# Designing an antibody against the ribosomal protein uL29

The target is uL29, a protein of the large ribosomal subunit, here from the bacterial lineage Candidatus Komeilibacteria.

Target sequence: MKMREIKELTAKQISEKLSELRAQIRDMRFKIASQQTKNVRELRTVRKNIARMLTVQNTKHEEQEVKK

The binder is an antibody Fv, a VH domain paired with a VL domain.

Starting design, VH then VL: VH: QVQLVQSGAEVKKPGSSVKVSCKASGGTFSSYVISWVRQAPGQGLEWMGSILVNKGETNYAQKFQGRVTITADESTSTAYMELSSLRSEDTAVYYCARDTDDFGFHWGQGTLVTVSS VL: DIQMTQSPSSVSASVGDRVTITCRASQGVDEFFNWYQQKPGKAPKLLIYAASKLDSGVPSRFSGSGSGTDFTLTISSLQPEDFATYYCQQYLLGMTFGQGTKVEIK

Predicted structure:
């Protein structure tokens, strides 16, 4: 998911997506760790999306503080 | 914020089994991984196995395959590690650890298990 | 299994010294790598996660670097409370710890 698309989400939508991505990455990490899959590339992609979501979440929080 | 509280120290005889508990409080349990790591006196850290709590899936270190059983009870937020056929070299502090959202681990206080005649 | 090799096994240093501990993985572990501090009679404490990120409440004199197979923990100015044993850990395939590095204050 691109930063541009993430920036269009509401804070609530970002929070819901973060919860989904964290559950996904934990399952993927466990499967990689137990050698059920070798798809480390996909795990890195999900990790990057989590980082992007957190960055935008922090930016939206700061913008809301300023407008008040 | 999450605390992992383990059961008390145990003294066991060779050939017996031990079951150590690890209760999570003040935080989420079901969506996380619980790992068990031991440390013999004066030695380093040795991973025994892990459980993905909400799916009940386990991953055991090869050294312990066949002797260790890791389980979890979501209703009580408690994980268990049972080690069978105990030997004197199994004397160690046994730790549980829960992963964080950032893939670090936060640890319980440890449970000393002493195996002696 | 991924083997984790720490160097040195021990170090004796003075307060204020810069201390560097290295850890080598037998195969690449990406950034799935942590550093822990352990004091006698205590559980390990997370210092660094994802190779380089400080855990909450960890003093800024601790830093981590590296990726893949070669990782470094640095204490920029050693303090008396930093007497401890330090462990590296990979969590890409199972979980493996280095053998530990004991830091002693001279």
């Amino acid at each position: 998911m691109k930063m541009r698309e993430i920036k269009e989400l509401t804070a609530k939508q970002i929070s819901e997506k973060l919860s989904e991505l964290r559950a996904q990455i934990r399952d993927m990490r466990f499967k990689i760790a137990s050698q059920q899959t070798k798809n480390v590339r996909e795990l890195r992609t999900v990790r990057k999306n989590i980082a992007r979501m957190l960055t935008v979440q922090n930016t939206k929080h700061e913008e809301q503080e300023v407008k008040k | 914020q999450v605390q992992l509280v383990q059961s008390g120290a145990e003294v066991k005889k060779p050939g017996s089994s031990v079951k150590v508990s690890c209760k999570a409080s003040g935080g989420t349990f079901s969506s996380y991984v619980i790992s068990w790591v031991r440390q013999a006196p004066g030695q380093g850290l040795e991973w025994m196995g892990s459980i993905l709590v909400n799916k009940g899936e386990t991953n055991y270190a090869q050294k312990f395959q066949g002797r260790v059983t890791i389980t979890a009870d979501e209703s009580t937020s408690t994980a268990y590690m049972e080690l069978s056929s105990l030997r004197s070299e199994d004397t160690a502090v046994y730790y549980c650890a829960r992963d964080t959202d950032d893939f670090g681990f936060h640890w319980g206080q440890g449970t000393l298990v002493t195996v002696s005649s | 299994d991924i083997q984790m090799t720490q160097s040195p096994s021990s170090v004796s240093a003075s307060v204020g010294d810069r201390v560097t501990i290295t850890c080598r993985a037998s195969q690449g572990v990406d950034e799935f790598f942590n550093w822990y501090q352990q004091k006698p009679g205590k559980a390990p404490k997370l210092l660094i996660y994802a190779a380089s990120k400080l855990d909450s409440g960890v003093p800024s004199r601790f830093s981590g670097s590296g990726s893949g197979t070669d990782f470094t923990l640095t204490i920029s100015s050693l303090q008396p409370e930093d007497f401890a044993t330090y462990y590296c850990q990979q969590y890409l395939l199972g979980m493996t710890f280095g053998q530990g590095t004991k830091v002693e204050i001279k």

Residues are numbered sequentially along each chain, not by an antibody scheme.

The site lies on helices of the target and is rich in positive charge: Arg22, Arg26, Arg29 and Arg44 all meet the starting binder. Between them sit greasy side chains, chiefly Ile25, Phe30, Val40 and Leu43, and a lone acid, Asp27. In the starting model, VH covers Arg22 to Ser34, with acidic CDR-H3 residues facing the arginines and CDR-H1 and CDR-H2 resting on Phe30. VL reaches Val40, Leu43 and Arg44.

Nothing here comes from the lab: the structures are modelled, and each effect is judged by how favorably a structure prediction model rates the interface. Whether any of these designs really binds is unknown. Each design is compared with the best so far, the incumbent.

## CDR-H2 beside Phe30

Does the binder attach to uL29 better once VH carries Ser50Trp and Ile51Val? Both positions are in CDR-H2, at the edge of Phe30.

Result: No, it is predicted to attach less well, and the incumbent stays. Ser50 and Ile51 only graze Phe30, and the model cannot settle on a placement for the new pair, so there are no contacts to compare. Tryptophan is far larger than serine, and perhaps there is no room for it; the test does not separate the two substitutions.

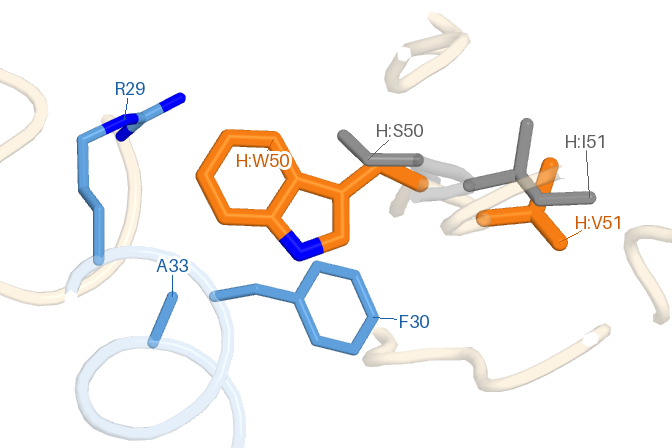
VH Ser50Trp and Ile51Val near the target's Arg29, Phe30 and Ala33, with the old side chains gray, the new ones orange and the target's residues blue. Dashes in these pictures mark polar contacts in a single prediction; only those that persist from model to model count as bonds in the text.

## The VL loops

Relative to the incumbent, is the design with VL Asp30Glu, Glu31Lys and Leu93Ala a tighter or a looser binder? The first two positions are in CDR-L1, the third in CDR-L3.

Result: Tighter, by prediction, and all three substitutions are carried forward. Glu30 keeps the salt bridge to Arg44 and now also rests on Val40 and Arg44. Lys31 touches Arg47 as lightly as Glu31 did. Ala93 settles against Ile32 and Ala33, which Leu93 only brushed. On VH, Asp101 and Asp102 gain bonds to Arg22, while Asn59 loses its hydrogen bond to the backbone of Ala33. Glutamate's extra length may help it cover more of the target, but the three changes are not tested apart.

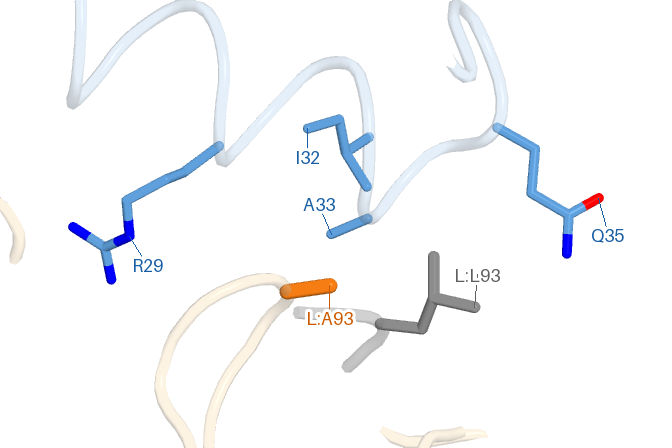
VL Leu93Ala beside the target's Arg29, Ile32, Ala33 and Gln35.

## Both chains at once

True or false: VH Thr58Leu and Asp99His, together with VL Leu92Lys, would favor binding to uL29? These sit in CDR-H2, CDR-H3 and CDR-L3.

Result: False; the prediction is that they would strongly disfavor it, so the incumbent stays. Asp99 holds a salt bridge to Arg26, while Thr58 and Leu92 make only light contacts. The model finds no placement it trusts for the new trio. A likely reason is charge: the set removes an acid and adds a lysine on a surface crowded with arginines. Which substitution does the most harm is unknown.

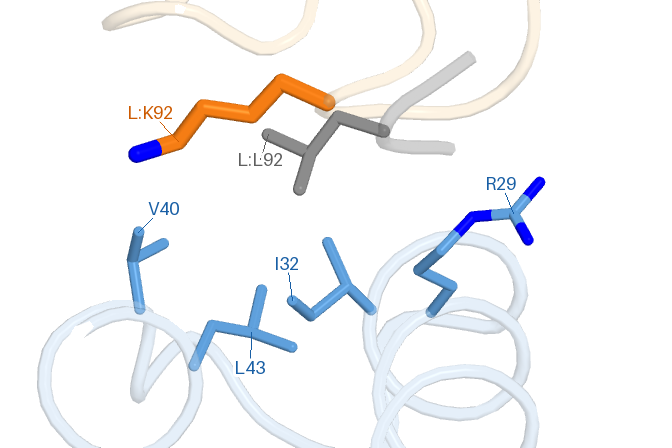
VL Leu92Lys laid onto the earlier design's pose, near the target's Arg29, Ile32, Val40 and Leu43.

Do VH Leu52Ile and Thr100Val, with VL Lys31Leu, make the association less stable? They fall in CDR-H2, CDR-H3 and CDR-L1.

Result: Yes, the complex is predicted to be less stable, and the incumbent is kept. Ile52 still rests on Phe30 as Leu52 did, and Leu31 touches Arg47 as faintly as Lys31. At position 100, however, the backbone hydrogen bond to Arg26 disappears, and Tyr32 and Asp99 no longer pack against that arginine. New contacts from VH Ser31 and VL Tyr91 apparently do not make up for this. The weaker hold on Arg26 is a plausible cause, though no single substitution can be blamed.

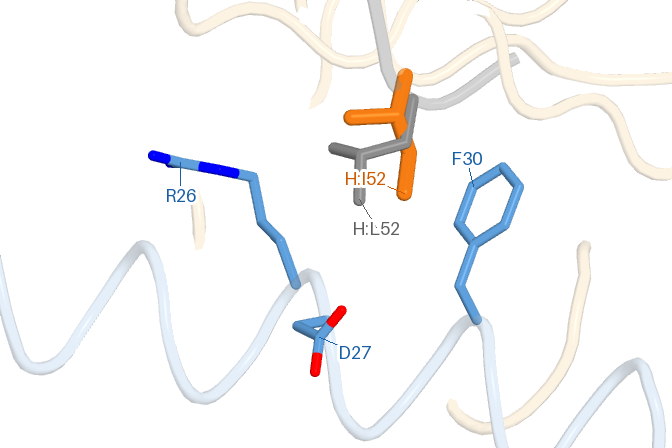
VH Leu52Ile near the target's Arg26, Asp27 and Phe30.

## The Asp27 and Phe30 corner

With the single substitution VH Glu57Lys in CDR-H2, does the binder attach better than before?

Result: Yes, it is predicted to attach better, and Lys57 joins the incumbent. Glu57 rests on Phe30 but sits close to Asp27, acid beside acid. Lys57 keeps the contact with Phe30 and forms a salt bridge with Asp27. Swapping repulsion for attraction probably explains the gain, which comes even though Asp101 and Asp102 lose their bonds to Arg22.

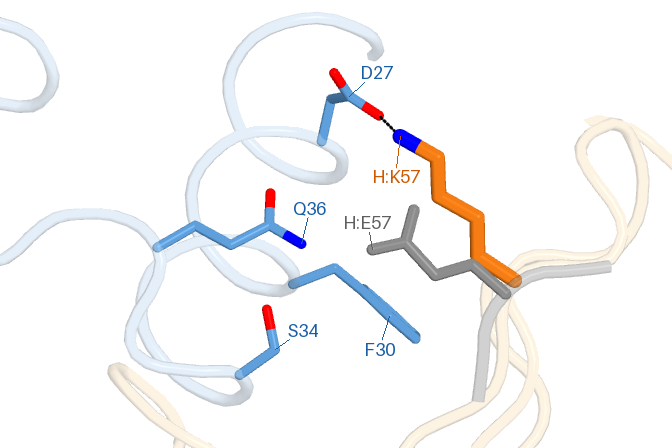
VH Glu57Lys near the target's Asp27, Phe30, Ser34 and Gln36.

Is the design with VH Val33Gly, in CDR-H1, a tighter or a looser binder than the incumbent?

Result: Much looser, by prediction, so Val33 stays. Valine packs against Arg26 and Phe30; glycine, with no side chain, just reaches Arg26. Ser50 moves onto Phe30, but the backbone bond from Thr100 to Arg26 is lost. The missing greasy contact with Phe30 is the likely reason.

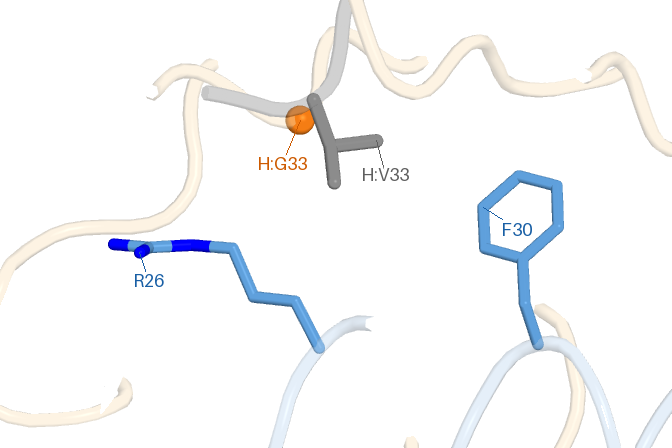
VH Val33Gly near the target's Arg26 and Phe30.

True or false: pairing VH Val33Gly with VH Asp99Glu in CDR-H3 would favor binding?

Result: False; the pair is predicted to disfavor binding strongly, and neither substitution is kept. Gly33 again does little more than touch Arg26. Glu99 still packs on Arg26, but its salt bridge now goes to Arg29 instead. Asn59 gains a hydrogen bond to the backbone of Phe30, while Thr100 loses its bond to Arg26 and Asp101 its salt bridge to Arg22. The hole left at position 33 probably matters here too.

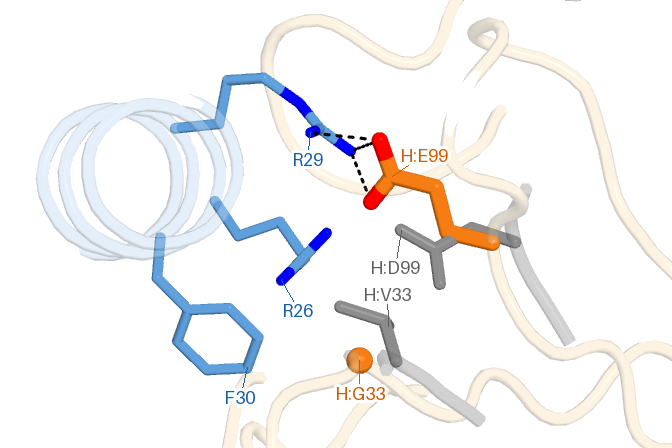
VH Val33Gly and Asp99Glu near the target's Arg26, Arg29 and Phe30.

## CDR-H3 and its neighbors

Does VH Asp99Glu on its own make the association less stable?

Result: Yes, it is predicted to be less stable, and Asp99 remains. Glu99 bridges both Arg26 and Arg29, where Asp99 bridges only Arg26, yet it no longer packs on Arg26, and Asp101 loses its salt bridge to Arg22. The longer acid may gain one arginine at the expense of another.

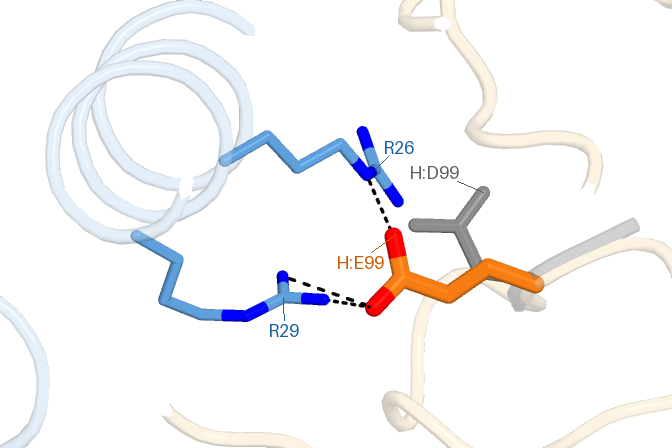
VH Asp99Glu near the target's Arg26 and Arg29.

Does the binder attach better with VH Thr58Val, in CDR-H2?

Result: No, the prediction is about the same as before, and Thr58 is kept. Both side chains just touch Phe30. They are similar in size, which fits the lack of effect.

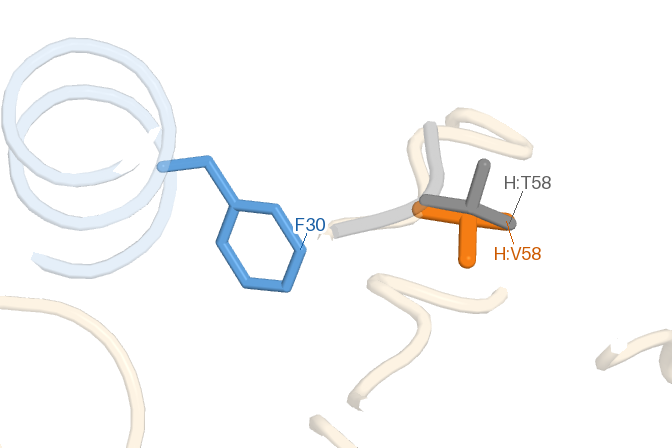
VH Thr58Val near the target's Phe30.

Is the design with VL Glu30Ser in CDR-L1 and VL Tyr91Phe in CDR-L3 tighter or looser than the incumbent?

Result: Much looser, as modelled, and both substitutions are dropped. Glu30 packs on Arg44 and forms a salt bridge with it; Tyr91 packs on Arg29 and gives it a backbone hydrogen bond. The model reaches no dependable placement for the new pair. Serine has no charge to offer Arg44, which may be part of the answer, but the two changes are not separated.

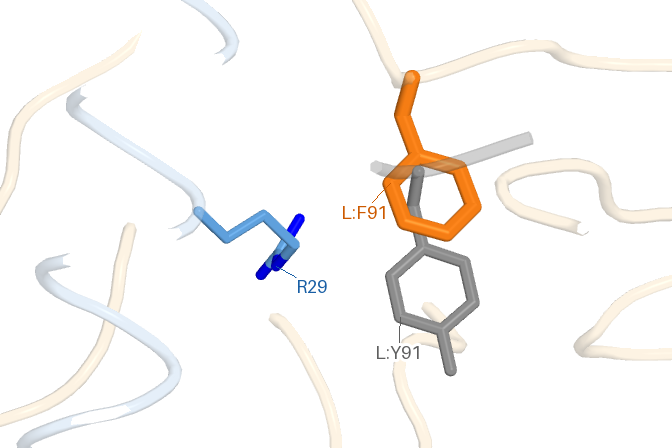
VL Tyr91Phe near the target's Arg29.

True or false: VH Val33Ile in CDR-H1 and VH Asp101Ser in CDR-H3 would together favor binding?

Result: False; they are predicted to disfavor it strongly, and the incumbent stands. Val33 packs on Arg26 and Phe30, and Asp101 forms salt bridges with Arg22 and Arg26. With the new pair, the model offers no reliable pose. Losing the negative charge at 101 is a reasonable suspect, but isoleucine is not tested alone.

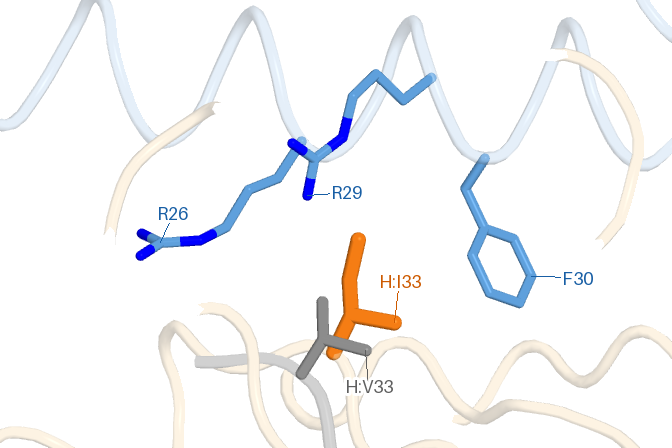
VH Val33Ile near the target's Arg26, Arg29 and Phe30.

Does VH Ser31Arg, in CDR-H1, make the association less stable?

Result: No, stability is predicted to be about the same, and Ser31 is kept. Serine only skims Arg26, and the new arginine places a like charge near it. The repulsion is perhaps too weak to matter, since the side chain is barely engaged.

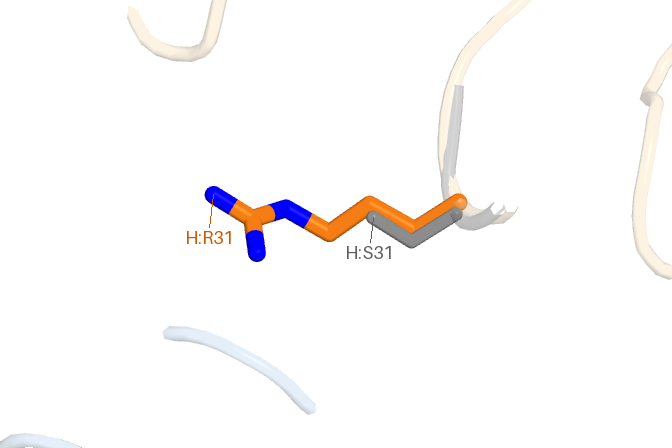
VH Ser31Arg, with no target residue close enough to be drawn.

## Where CDR-H3 meets CDR-L3

Does the binder attach better when VH Asp99Glu is combined with VL Tyr91Gly?

Result: Yes, it is predicted to attach better, and both substitutions enter the incumbent. Glu99 bridges Arg26 and Arg29. Gly91 gives up tyrosine's packing on Arg29 but keeps the backbone hydrogen bond to it. Phe103 now packs on Arg22 and Arg26, and Asp101 gains a backbone bond to Arg22. Since Asp99Glu alone is predicted to weaken this same incumbent, the benefit depends on the pairing; perhaps the smaller residue at 91 gives CDR-H3 room. Tyr91Gly is not tried alone.

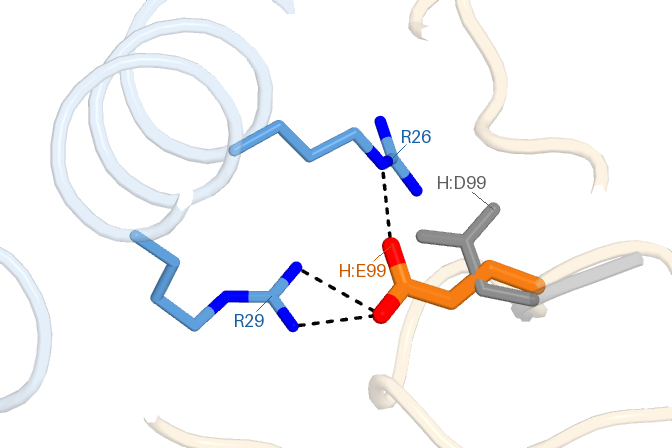
VH Asp99Glu near the target's Arg26 and Arg29.

Is the design with VH Ser31Gln and Ser50Met plus VL Gly94Trp tighter or looser? The positions are in CDR-H1, CDR-H2 and CDR-L3.

Result: Much looser, by prediction, and none is kept. Locally the new residues seem to do well: Gln31 retains the backbone bond to Arg26, Met50 packs on Phe30, and Trp94 packs on Ala33 and Gln35 and bonds to the backbone of Ala33. Elsewhere, Val33 leaves Phe30, Glu99 loses its salt bridge to Arg26, and Asp101 its backbone bond to Arg22. The added bulk may push better contacts out of place, though the substitutions are not separated.

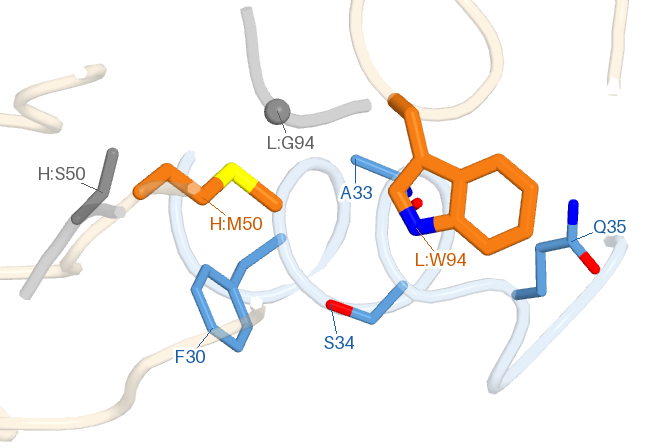
VH Ser50Met and VL Gly94Trp near the target's Phe30, Ala33, Ser34 and Gln35.

## The acids and the aromatic

True or false: VH Glu99Asp and Phe103Tyr, with VL Glu30Asp, would favor binding?

Result: False; they are predicted to disfavor it strongly, so the incumbent stays. Asp99 keeps Arg29 but loses Arg26. Tyr103 gives up the packing Phe103 has on Arg22, Ile25, Arg26 and Arg29, and only brushes Arg47. Asp30 on VL keeps its salt bridge to Arg47 but loses Arg44. The shorter acids probably reach fewer arginines, but the share of each change is unknown.

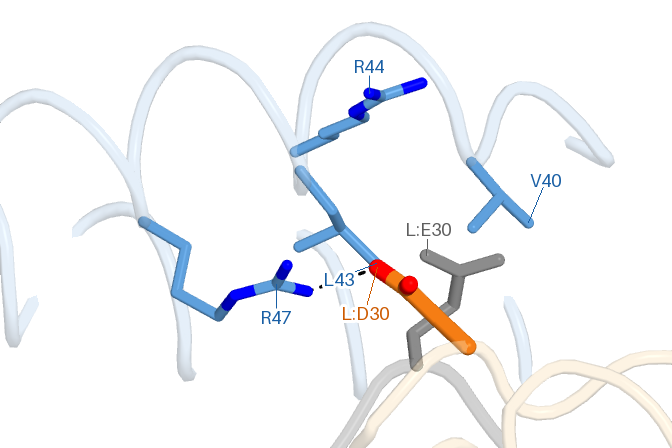
VL Glu30Asp near the target's Val40, Leu43, Arg44 and Arg47.

Does VL Gly91Val, in CDR-L3, make the association less stable?

Result: Yes, it is predicted to be less stable, and Gly91 is retained. The backbone hydrogen bond to Arg29 survives, but VL Glu30 loses its salt bridge to Arg47. Valine's extra bulk may disturb the loops, although the contacts explain this only in part.

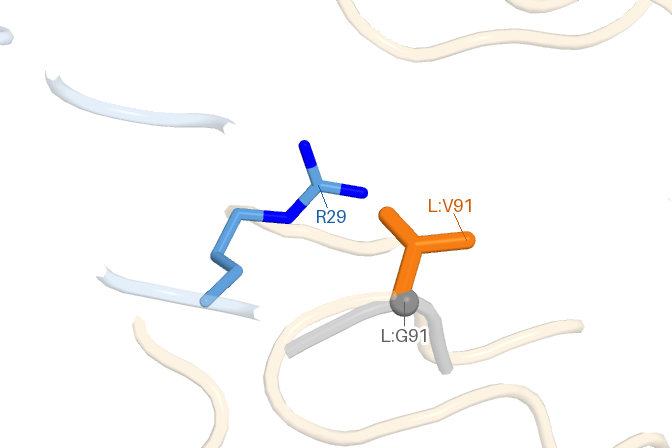
VL Gly91Val near the target's Arg29.

## The final design

The best design overall is the incumbent from the pairing of VH Asp99Glu with VL Tyr91Gly. It differs from the start by VH Glu57Lys and Asp99Glu and by VL Asp30Glu, Glu31Lys, Tyr91Gly and Leu93Ala. It is predicted to bind far better than the start, with moderate confidence in the modelled interface.

Final design, VH then VL: VH: QVQLVQSGAEVKKPGSSVKVSCKASGGTFSSYVISWVRQAPGQGLEWMGSILVNKGKTNYAQKFQGRVTITADESTSTAYMELSSLRSEDTAVYYCARETDDFGFHWGQGTLVTVSS VL: DIQMTQSPSSVSASVGDRVTITCRASQGVEKFFNWYQQKPGKAPKLLIYAASKLDSGVPSRFSGSGSGTDFTLTISSLQPEDFATYYCQQGLAGMTFGQGTKVEIK

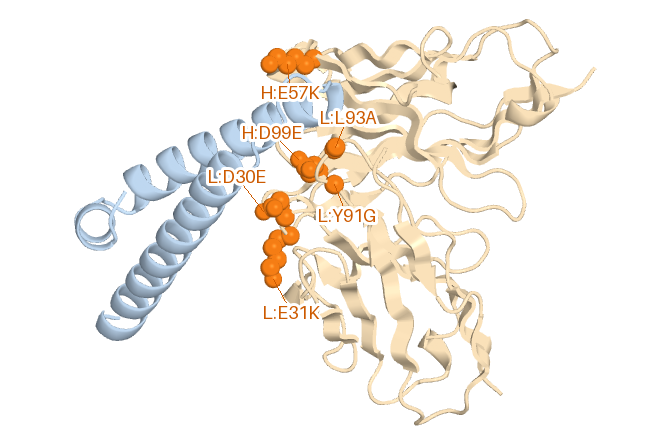
The whole final complex, target pale blue and binder pale orange, with the side chains that differ from the start as orange spheres.

## What this target wants from a binder

The predictions favor acids facing the arginines. VH positions 99 and 101 and VL position 30 carry this, reaching Arg22, Arg26, Arg29, Arg44 and Arg47. Glutamate looks best at VL 30, though its rivals were tried only alongside other changes. At VH 99 glutamate helps only with glycine at VL 91; beside tyrosine, aspartate is favored.

Phe30 wants a snug greasy partner, and valine at VH 33 is the clearest case, since glycine alone is costly. Phenylalanine at VH 103 appears useful across the arginines, though tyrosine there was tried only in company. Near Asp27, VH 57 favors lysine over glutamate, even though the final model shows Lys57 resting on Phe30 without a clear salt bridge.

Small residues suit the crowded spots. Glycine at VL 91 is favored over valine, and alanine at VL 93 came in with a favorable set. Bulk at VH 50 or VL 94, and lost acid or added positive charge facing the arginines, appear only in designs predicted to be worse, always in combination, so they are best treated as cautions. VH 31 and VH 58 look more forgiving: arginine at the first and valine at the second change little.